# Fitting a nanobody to TusB

How can one binder suit a surface where oily side chains sit among charged groups and polar backbone? The first favor being covered, while the others need new partners when they lose their water. That is the problem at this site on TusB, a sulfur relay protein from Oceanospirillaceae. All structures and binding outcomes here are computed predictions, not assay measurements.

TusB sequence: MTLHVINKTPSNLPLYHRMLNGLSAGDGILLIEDAVYAGLSAHQALFEGLPIDIKLGALEADIQARGLTHRLSPTFTLVNDKAFVQLSCEHDKVVSWY

Starting nanobody: EVQLVESGGGLVQPGRSLTLSCAASGFTVELDAMGWYRQAPGKQRELVALIRGKGTSYADSVKGRFTISRDNAKNSIYLQMNSLRPEDTALYYCAKLKQIFSPRSSVIPDYWGQGTQVTVSS

This is the structural model for those sequences.
Amino acid sequence: MTLHVINKTPSNLPLYHRMLNGLSAGDGILLIEDAVYAGLSAHQALFEGLPIDIKLGALEADIQARGLTHRLSPTFTLVNDKAFVQLSCEHDKVVSWY
Amino acid sequence: EVQLVESGGGLVQPGRSLTLSCAASGFTVELDAMGWYRQAPGKQRELVALIRGKGTSYADSVKGRFTISRDNAKNSIYLQMNSLRPEDTALYYCAKLKQIFSPRSSVIPDYWGQGTQVTVSS
Repeated sequence: MTLHVINKTPSNLPLYHRMLNGLSAGDGILLIEDAVYAGLSAHQALFEGLPIDIKLGALEADIQARGLTHRLSPTFTLVNDKAFVQLSCEHDKVVSWY
Repeated sequence: EVQLVESGGGLVQPGRSLTLSCAASGFTVELDAMGWYRQAPGKQRELVALIRGKGTSYADSVKGRFTISRDNAKNSIYLQMNSLRPEDTALYYCAKLKQIFSPRSSVIPDYWGQGTQVTVSS
């Protein structure tokens, strides 16, 4: 299982498509920094075709810093910094999409 | 208030088809993970099918025979059950699931409907 971490806005579609094409069963996607905007309902089409076993999360600190707490799509789970550290340990590898 | 109301259960002969419906209120089914579970007498409740967005997942025992679908306009999900067998006899539950970030699962049941009985017998 791979944890995919991405930090670019959803306007960078080629980066998102490369990440999504690299997914395997049971992988997780964690949105950090400006990538948290991809977790808003306006961008749901980007993720709506993914298998259900793909985990979807957004870093809570980055969501809060941008005032997005009430706008996050229900398909994404808020992940605090402690949980991020734990997730990094629980996955076989972490891949950054910066 | 989240509510889930199942309907469409009944007595059917083996090999026949049945469609279950689940009308949801208090949330929008379009964005949430939803599922069907079933419980046969004396057994634990087991997953039958999941839907989230365009993605679906099925238990091995029903794959190819059952189809989960969603109608956003009616805020409902459905379970089309074809080629029914006696072992499909169970109380069928609609569930709203919450997203989790876990190595073993991406979702866990959060709210349940009352269930609708499906009985497959000659």

Numbering runs sequentially along each chain and follows no antibody scheme. Each candidate carries nanobody mutations made on the running best and is compared with it. Residues belong to the nanobody unless marked as TusB's.

## The CDR2 and CDR3 contacts

What does tyrosine in place of Phe101 do?

It gives a predicted loss. Phe101, in CDR3, lies against a largely nonpolar patch including TusB Leu3, Ile29, Leu56, Val79 and Leu87. The added hydroxyl may be unwelcome there, though the candidate cannot be placed reliably.

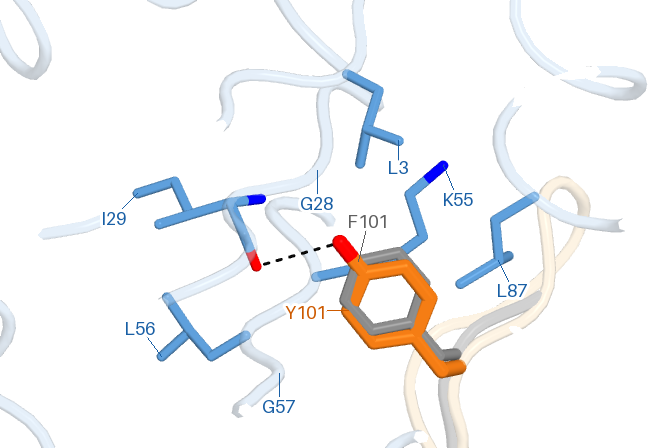
Tyrosine (new, orange) in place of Phe101 (old, gray), with TusB residues including Ile29, Leu56 and Leu87 in blue. The close-ups each come from a single predicted structure, whose polar contacts are dashed; the description keeps to bonds found in a majority of the models.

What about tyrosine in place of Lys54 and tryptophan in place of Thr56?

The modelled interface deteriorates. In CDR2, Lys54 forms a backbone-to-backbone hydrogen bond with TusB Glu48, and Thr56 grazes TusB Ile52. Two large rings might crowd this loop, but their positions are uncertain.

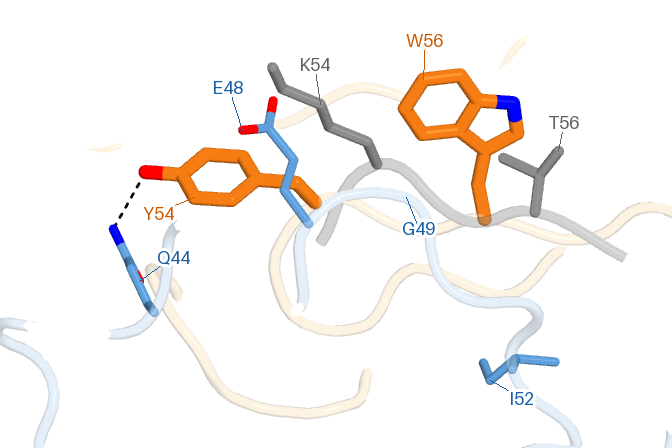
Tyrosine and tryptophan in place of Lys54 and Thr56, with TusB Glu48, Gly49 and Ile52.

How do isoleucine in place of Arg52, valine in place of Ile100 and isoleucine in place of Val107 fare?

Together they bring a predicted loss. Arg52, in CDR2, hydrogen-bonds to the backbone of TusB Pro51, Ile52 and Ile54, whereas the other two residues hardly reach the target. No dependable pose emerges, but an isoleucine side chain cannot donate those bonds, a plausible cause.

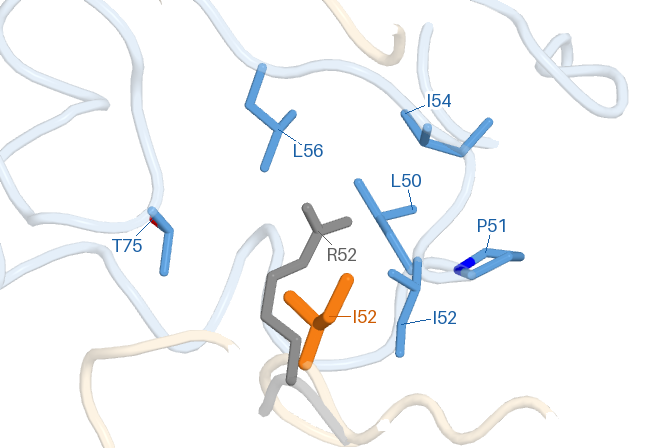
Isoleucine in place of Arg52, laid onto the earlier pose, with TusB Pro51, Ile52 and Ile54.

## CDR1 and its neighboring loops

What follows from serine in place of Glu30, tyrosine in place of Leu31 and glycine in place of Ser102?

A loss is predicted. Leu31, in CDR1, rests on TusB Gln44 and Pro74, while Glu30 and Ser102 make only glancing contact. With the new arrangement unresolved, the cause stays open.

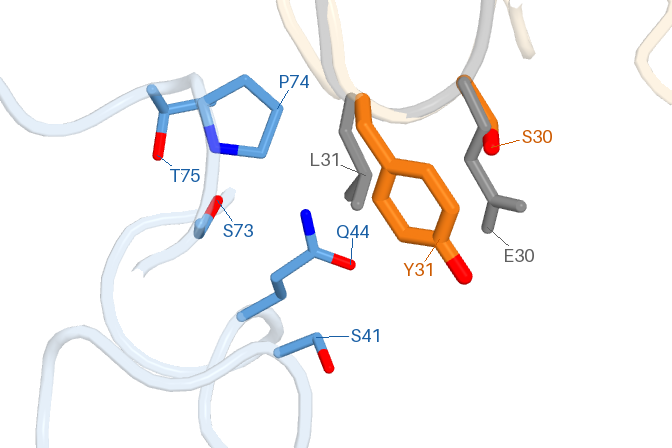
Tyrosine and serine in place of Leu31 and Glu30, with TusB Gln44 and Pro74.

And threonine in place of Ile51 with isoleucine in place of Phe101?

The modelled interface deteriorates, so the starting design remains the running best. Ile51 only brushes TusB Ile52, which points suspicion at position 101. Isoleucine may cover the nonpolar patch less fully than a flat ring, though there is no trustworthy pose to check.

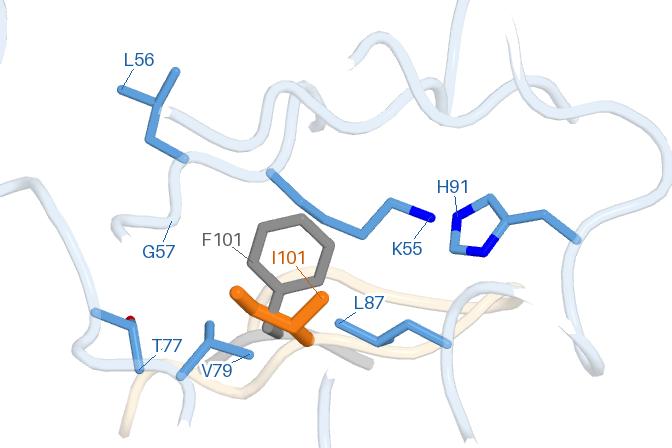
Isoleucine in place of Phe101, with TusB Leu56, Val79 and Leu87.

What happens with tyrosine in place of Leu31 and glutamine in place of Asp32?

The modelled interface improves, and this candidate becomes the running best. Tyr31 keeps the contact with TusB Gln44, and its backbone bonds to TusB Thr75, while both mutated residues ease off TusB Pro74. Gln99 gains a bond to the backbone of TusB Thr75. The added hydrogen bonds may outweigh the lost packing.

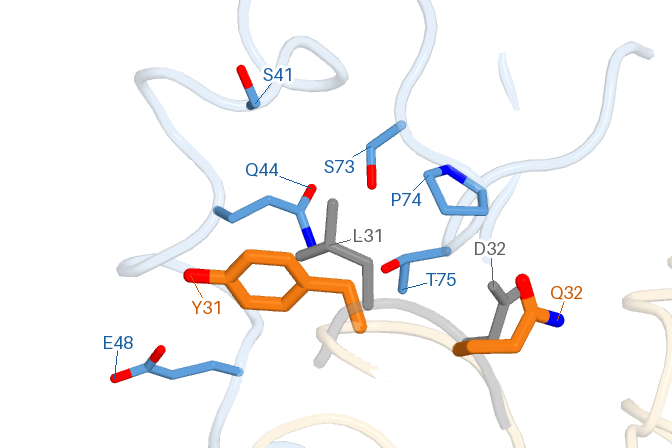
Tyrosine and glutamine in place of Leu31 and Asp32, with TusB Gln44, Pro74 and Thr75.

What comes of arginine in place of Tyr31, phenylalanine in place of Gly55 and glutamine in place of Pro103?

The result is a predicted loss. Tyr31 meets TusB Gln44 and Thr75, Gly55 shares a backbone bond with TusB Glu48, and Pro103 leans on TusB Met1 and Glu90. Replacing glycine and proline could reshape their loops, but the new contacts cannot be established.

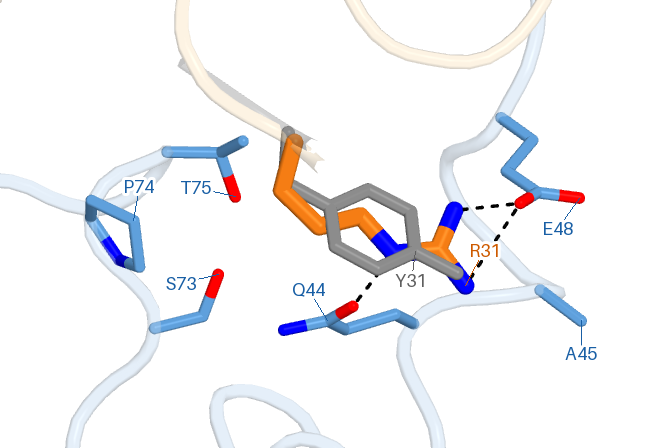
Arginine in place of Tyr31, with TusB Gln44, Pro74 and Thr75.

How about leucine in place of each of Tyr31, Ala33 and Lys54?

The predicted gain is large, and all three carry forward. Leu31 recovers TusB Pro74 while keeping its backbone bond. Leu33 reaches TusB Ile52, where alanine has no lasting contact. Leu54 gives up a salt bridge to TusB Glu48, but retains the backbone bond and lies against TusB Glu48 and Gly49.

Elsewhere, Gln99 switches its bond from the backbone of TusB Thr75 to that of TusB Ile52, which Ser106 releases, and Pro103 meets TusB His91. Broader nonpolar packing probably helps, though no single leucine can take the credit.

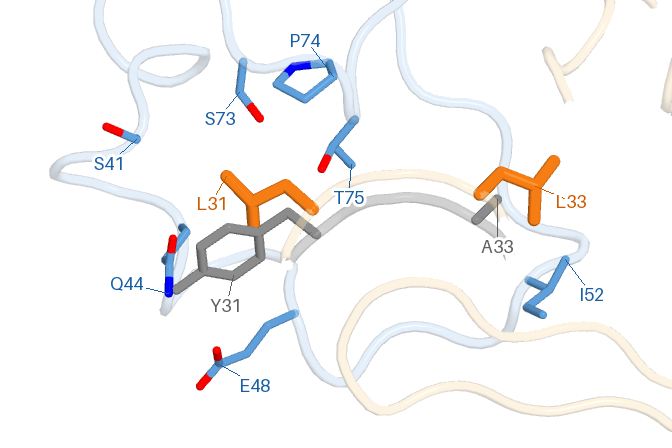
Leucines in place of Tyr31 and Ala33, with TusB Gln44, Ile52 and Pro74.

## Around TusB Ile52 and Thr75

What is the effect of asparagine in place of Gln99?

The modelled interface deteriorates sharply. Gln99, in CDR3, bonds to the backbone of TusB Ile52. Asparagine bonds to TusB Thr75 and Thr77 instead, and Ser102 loses its backbone bond to TusB Lys55. The same amide sits on a chain one carbon shorter, so reach appears to matter.

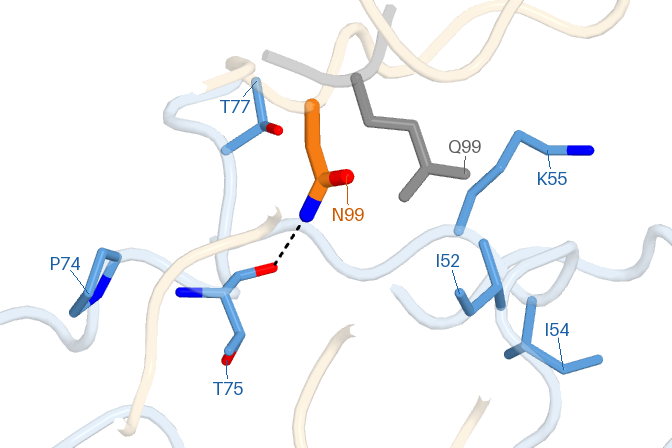
Asparagine in place of Gln99, with TusB Ile52, Thr75 and Thr77.

Where do asparagine in place of Gln32, isoleucine in place of Leu33 and alanine in place of Leu97 lead?

They lead to a predicted loss. Asn32 settles against TusB Pro74, but Ile33 lets go of TusB Ile52, and Leu31 loses its contacts with TusB Gln44 and Thr75. Isoleucine's earlier branching may fit poorly. Position 97 stays clear of the target, so any effect there is probably indirect.

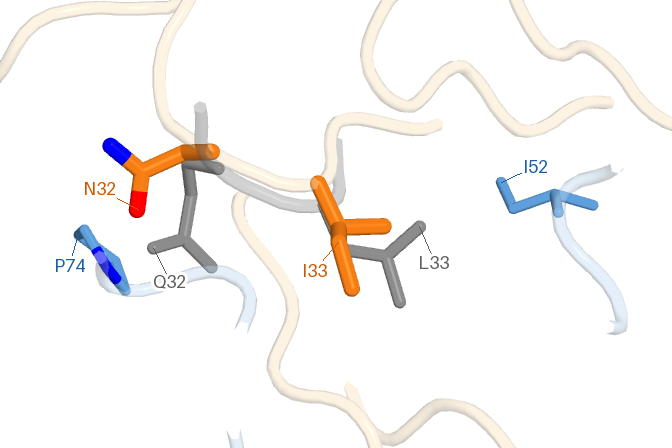
Asparagine and isoleucine in place of Gln32 and Leu33, with TusB Ile52 and Pro74.

What about tyrosine in place of Leu31, glutamate in place of Arg52 and tyrosine in place of Phe101?

A large loss is predicted. The candidate has no reliable pose, but glutamate cannot replace arginine as a donor to TusB's backbone carbonyls, and Tyr101 is already unfavorable alone. Both probably contribute.

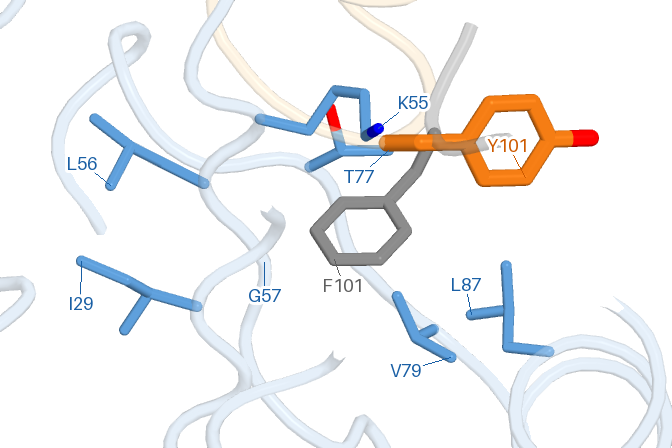
Tyrosine in place of Phe101, laid onto the earlier pose, with TusB Ile29, Val79 and Leu87.

How does a candidate fare with tyrosine in place of Leu31, aspartate in place of Gln32 and glutamine in place of Lys98?

Its modelled interface deteriorates. Contact with TusB Pro74 passes from position 31 to Asp32, the backbone bond to TusB Thr75 survives, and position 98 has no steady partner either way. These small shifts do not clearly explain the result.

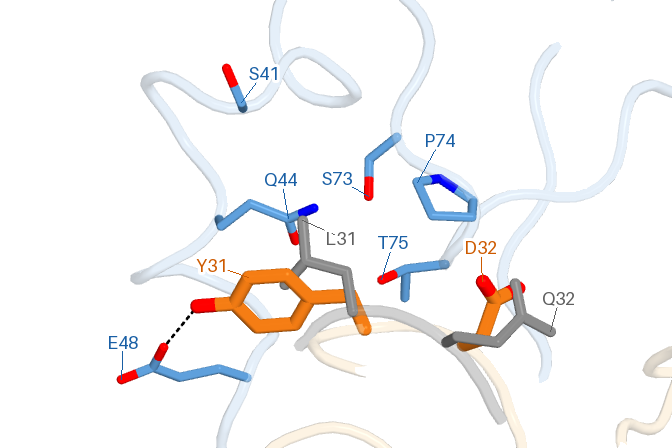
Tyrosine and aspartate in place of Leu31 and Gln32, with TusB Gln44, Pro74 and Thr75.

What do histidine in place of Leu33 and methionine in place of Ser105 bring?

They bring a large predicted loss. The more polar His33 only skims TusB Ile52, and Met105 loses serine's contact with TusB Lys55. Gln99 also leaves TusB Ile52 for TusB Leu56 and Thr77. A looser hold around that isoleucine is a plausible cause.

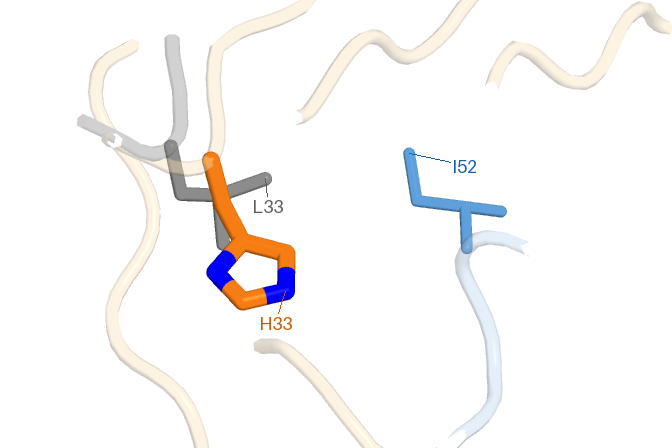
Histidine in place of Leu33, with TusB Ile52.

## From CDR3 to the TusB loops

What happens with proline in place of Ile100?

There is a predicted gain, and proline joins the running best. Either residue only grazes TusB Lys55, but neighboring Phe101 now also reaches TusB Leu30. Proline restricts the backbone and may hold CDR3 in a shape that seats the aromatic ring better.

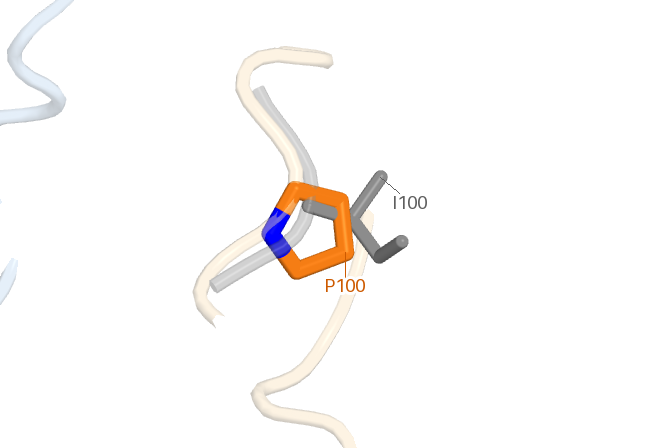
Proline in place of Ile100, with no TusB residue close enough to draw.

And arginine in place of Glu30, isoleucine in place of Leu31 and leucine in place of Arg52?

The modelled interface deteriorates greatly. Glu30 is peripheral, but Leu31 and Arg52 both pack and hydrogen-bond against TusB. The new geometry is uncertain, although losing arginine's bonds would fit the other candidates that replace it.

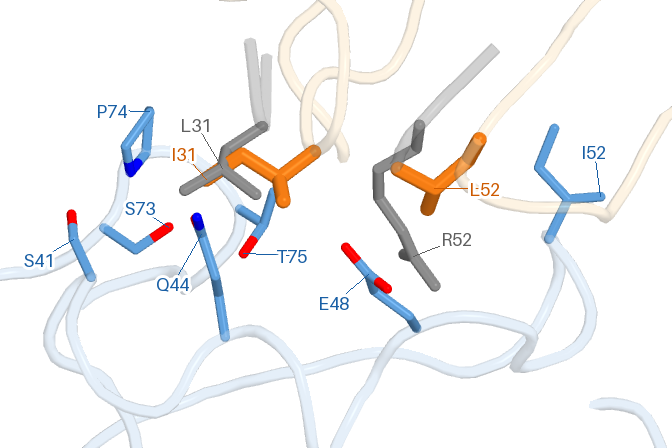
Leucine and isoleucine in place of Arg52 and Leu31, with TusB Gln44, Ile52 and Thr75.

What results from aspartate in place of Glu30 and phenylalanine in place of Leu54?

The predicted loss is large. Position 30 remains marginal. Phe54 still touches TusB Glu48 but loses the backbone bond and the contact with TusB Gly49. Arg52 and Gln99 lose their bonds to TusB Pro51 and Ile52, respectively. The bulky ring may displace CDR2, though it is not tested alone.

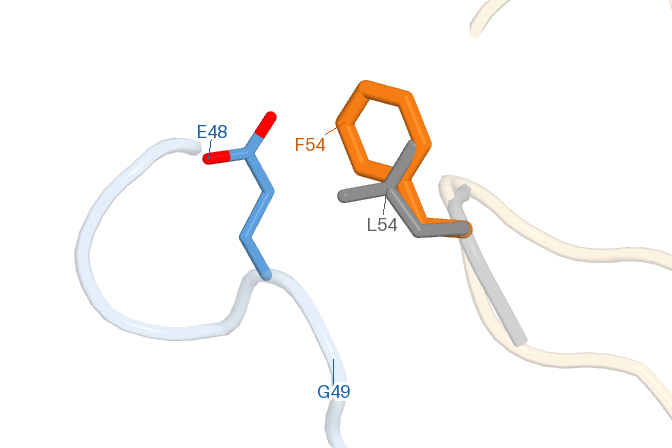
Phenylalanine in place of Leu54, with TusB Glu48 and Gly49.

## The whole interface

The best design overall is the candidate that introduces Pro100, a large predicted gain over the start with a confidently modelled interface. It also carries Gln32, Leu33 and Leu54, with the original Leu31 restored.

Final nanobody: EVQLVESGGGLVQPGRSLTLSCAASGFTVELQLMGWYRQAPGKQRELVALIRGLGTSYADSVKGRFTISRDNAKNSIYLQMNSLRPEDTALYYCAKLKQPFSPRSSVIPDYWGQGTQVTVSS

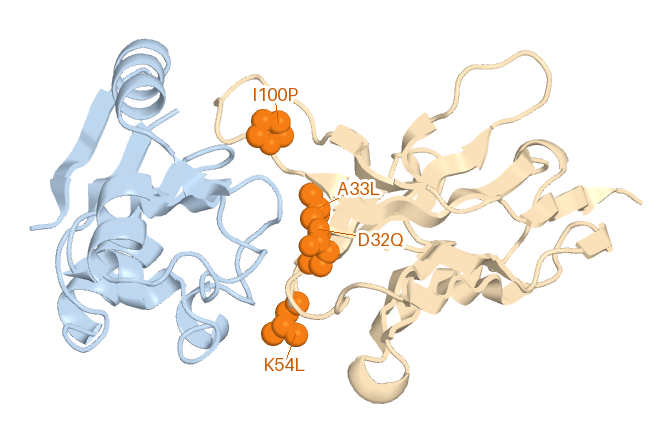
The final complex, with TusB pale blue, the nanobody pale orange and side chains that differ from the start as orange spheres.

What does TusB want from a binder?

The predictions favor phenylalanine at 101 on the nonpolar patch, with the long hydrogen-bond donors Arg52 and Gln99 reaching the backbone around TusB Ile52. They favor leucines alongside: Leu31 against TusB Gln44 and Pro74, Leu33 and Leu50 against TusB Ile52, and Leu54 against TusB Glu48 and Gly49. Proline at 100 seems to help through loop shape.

They disfavor a hydroxyl on the ring at 101 and a shorter amide at 99. Less certainly, since these mutations come in groups, they also disfavor replacing Arg52, aromatic rings at 54, isoleucine at 101, and isoleucine or histidine at 33.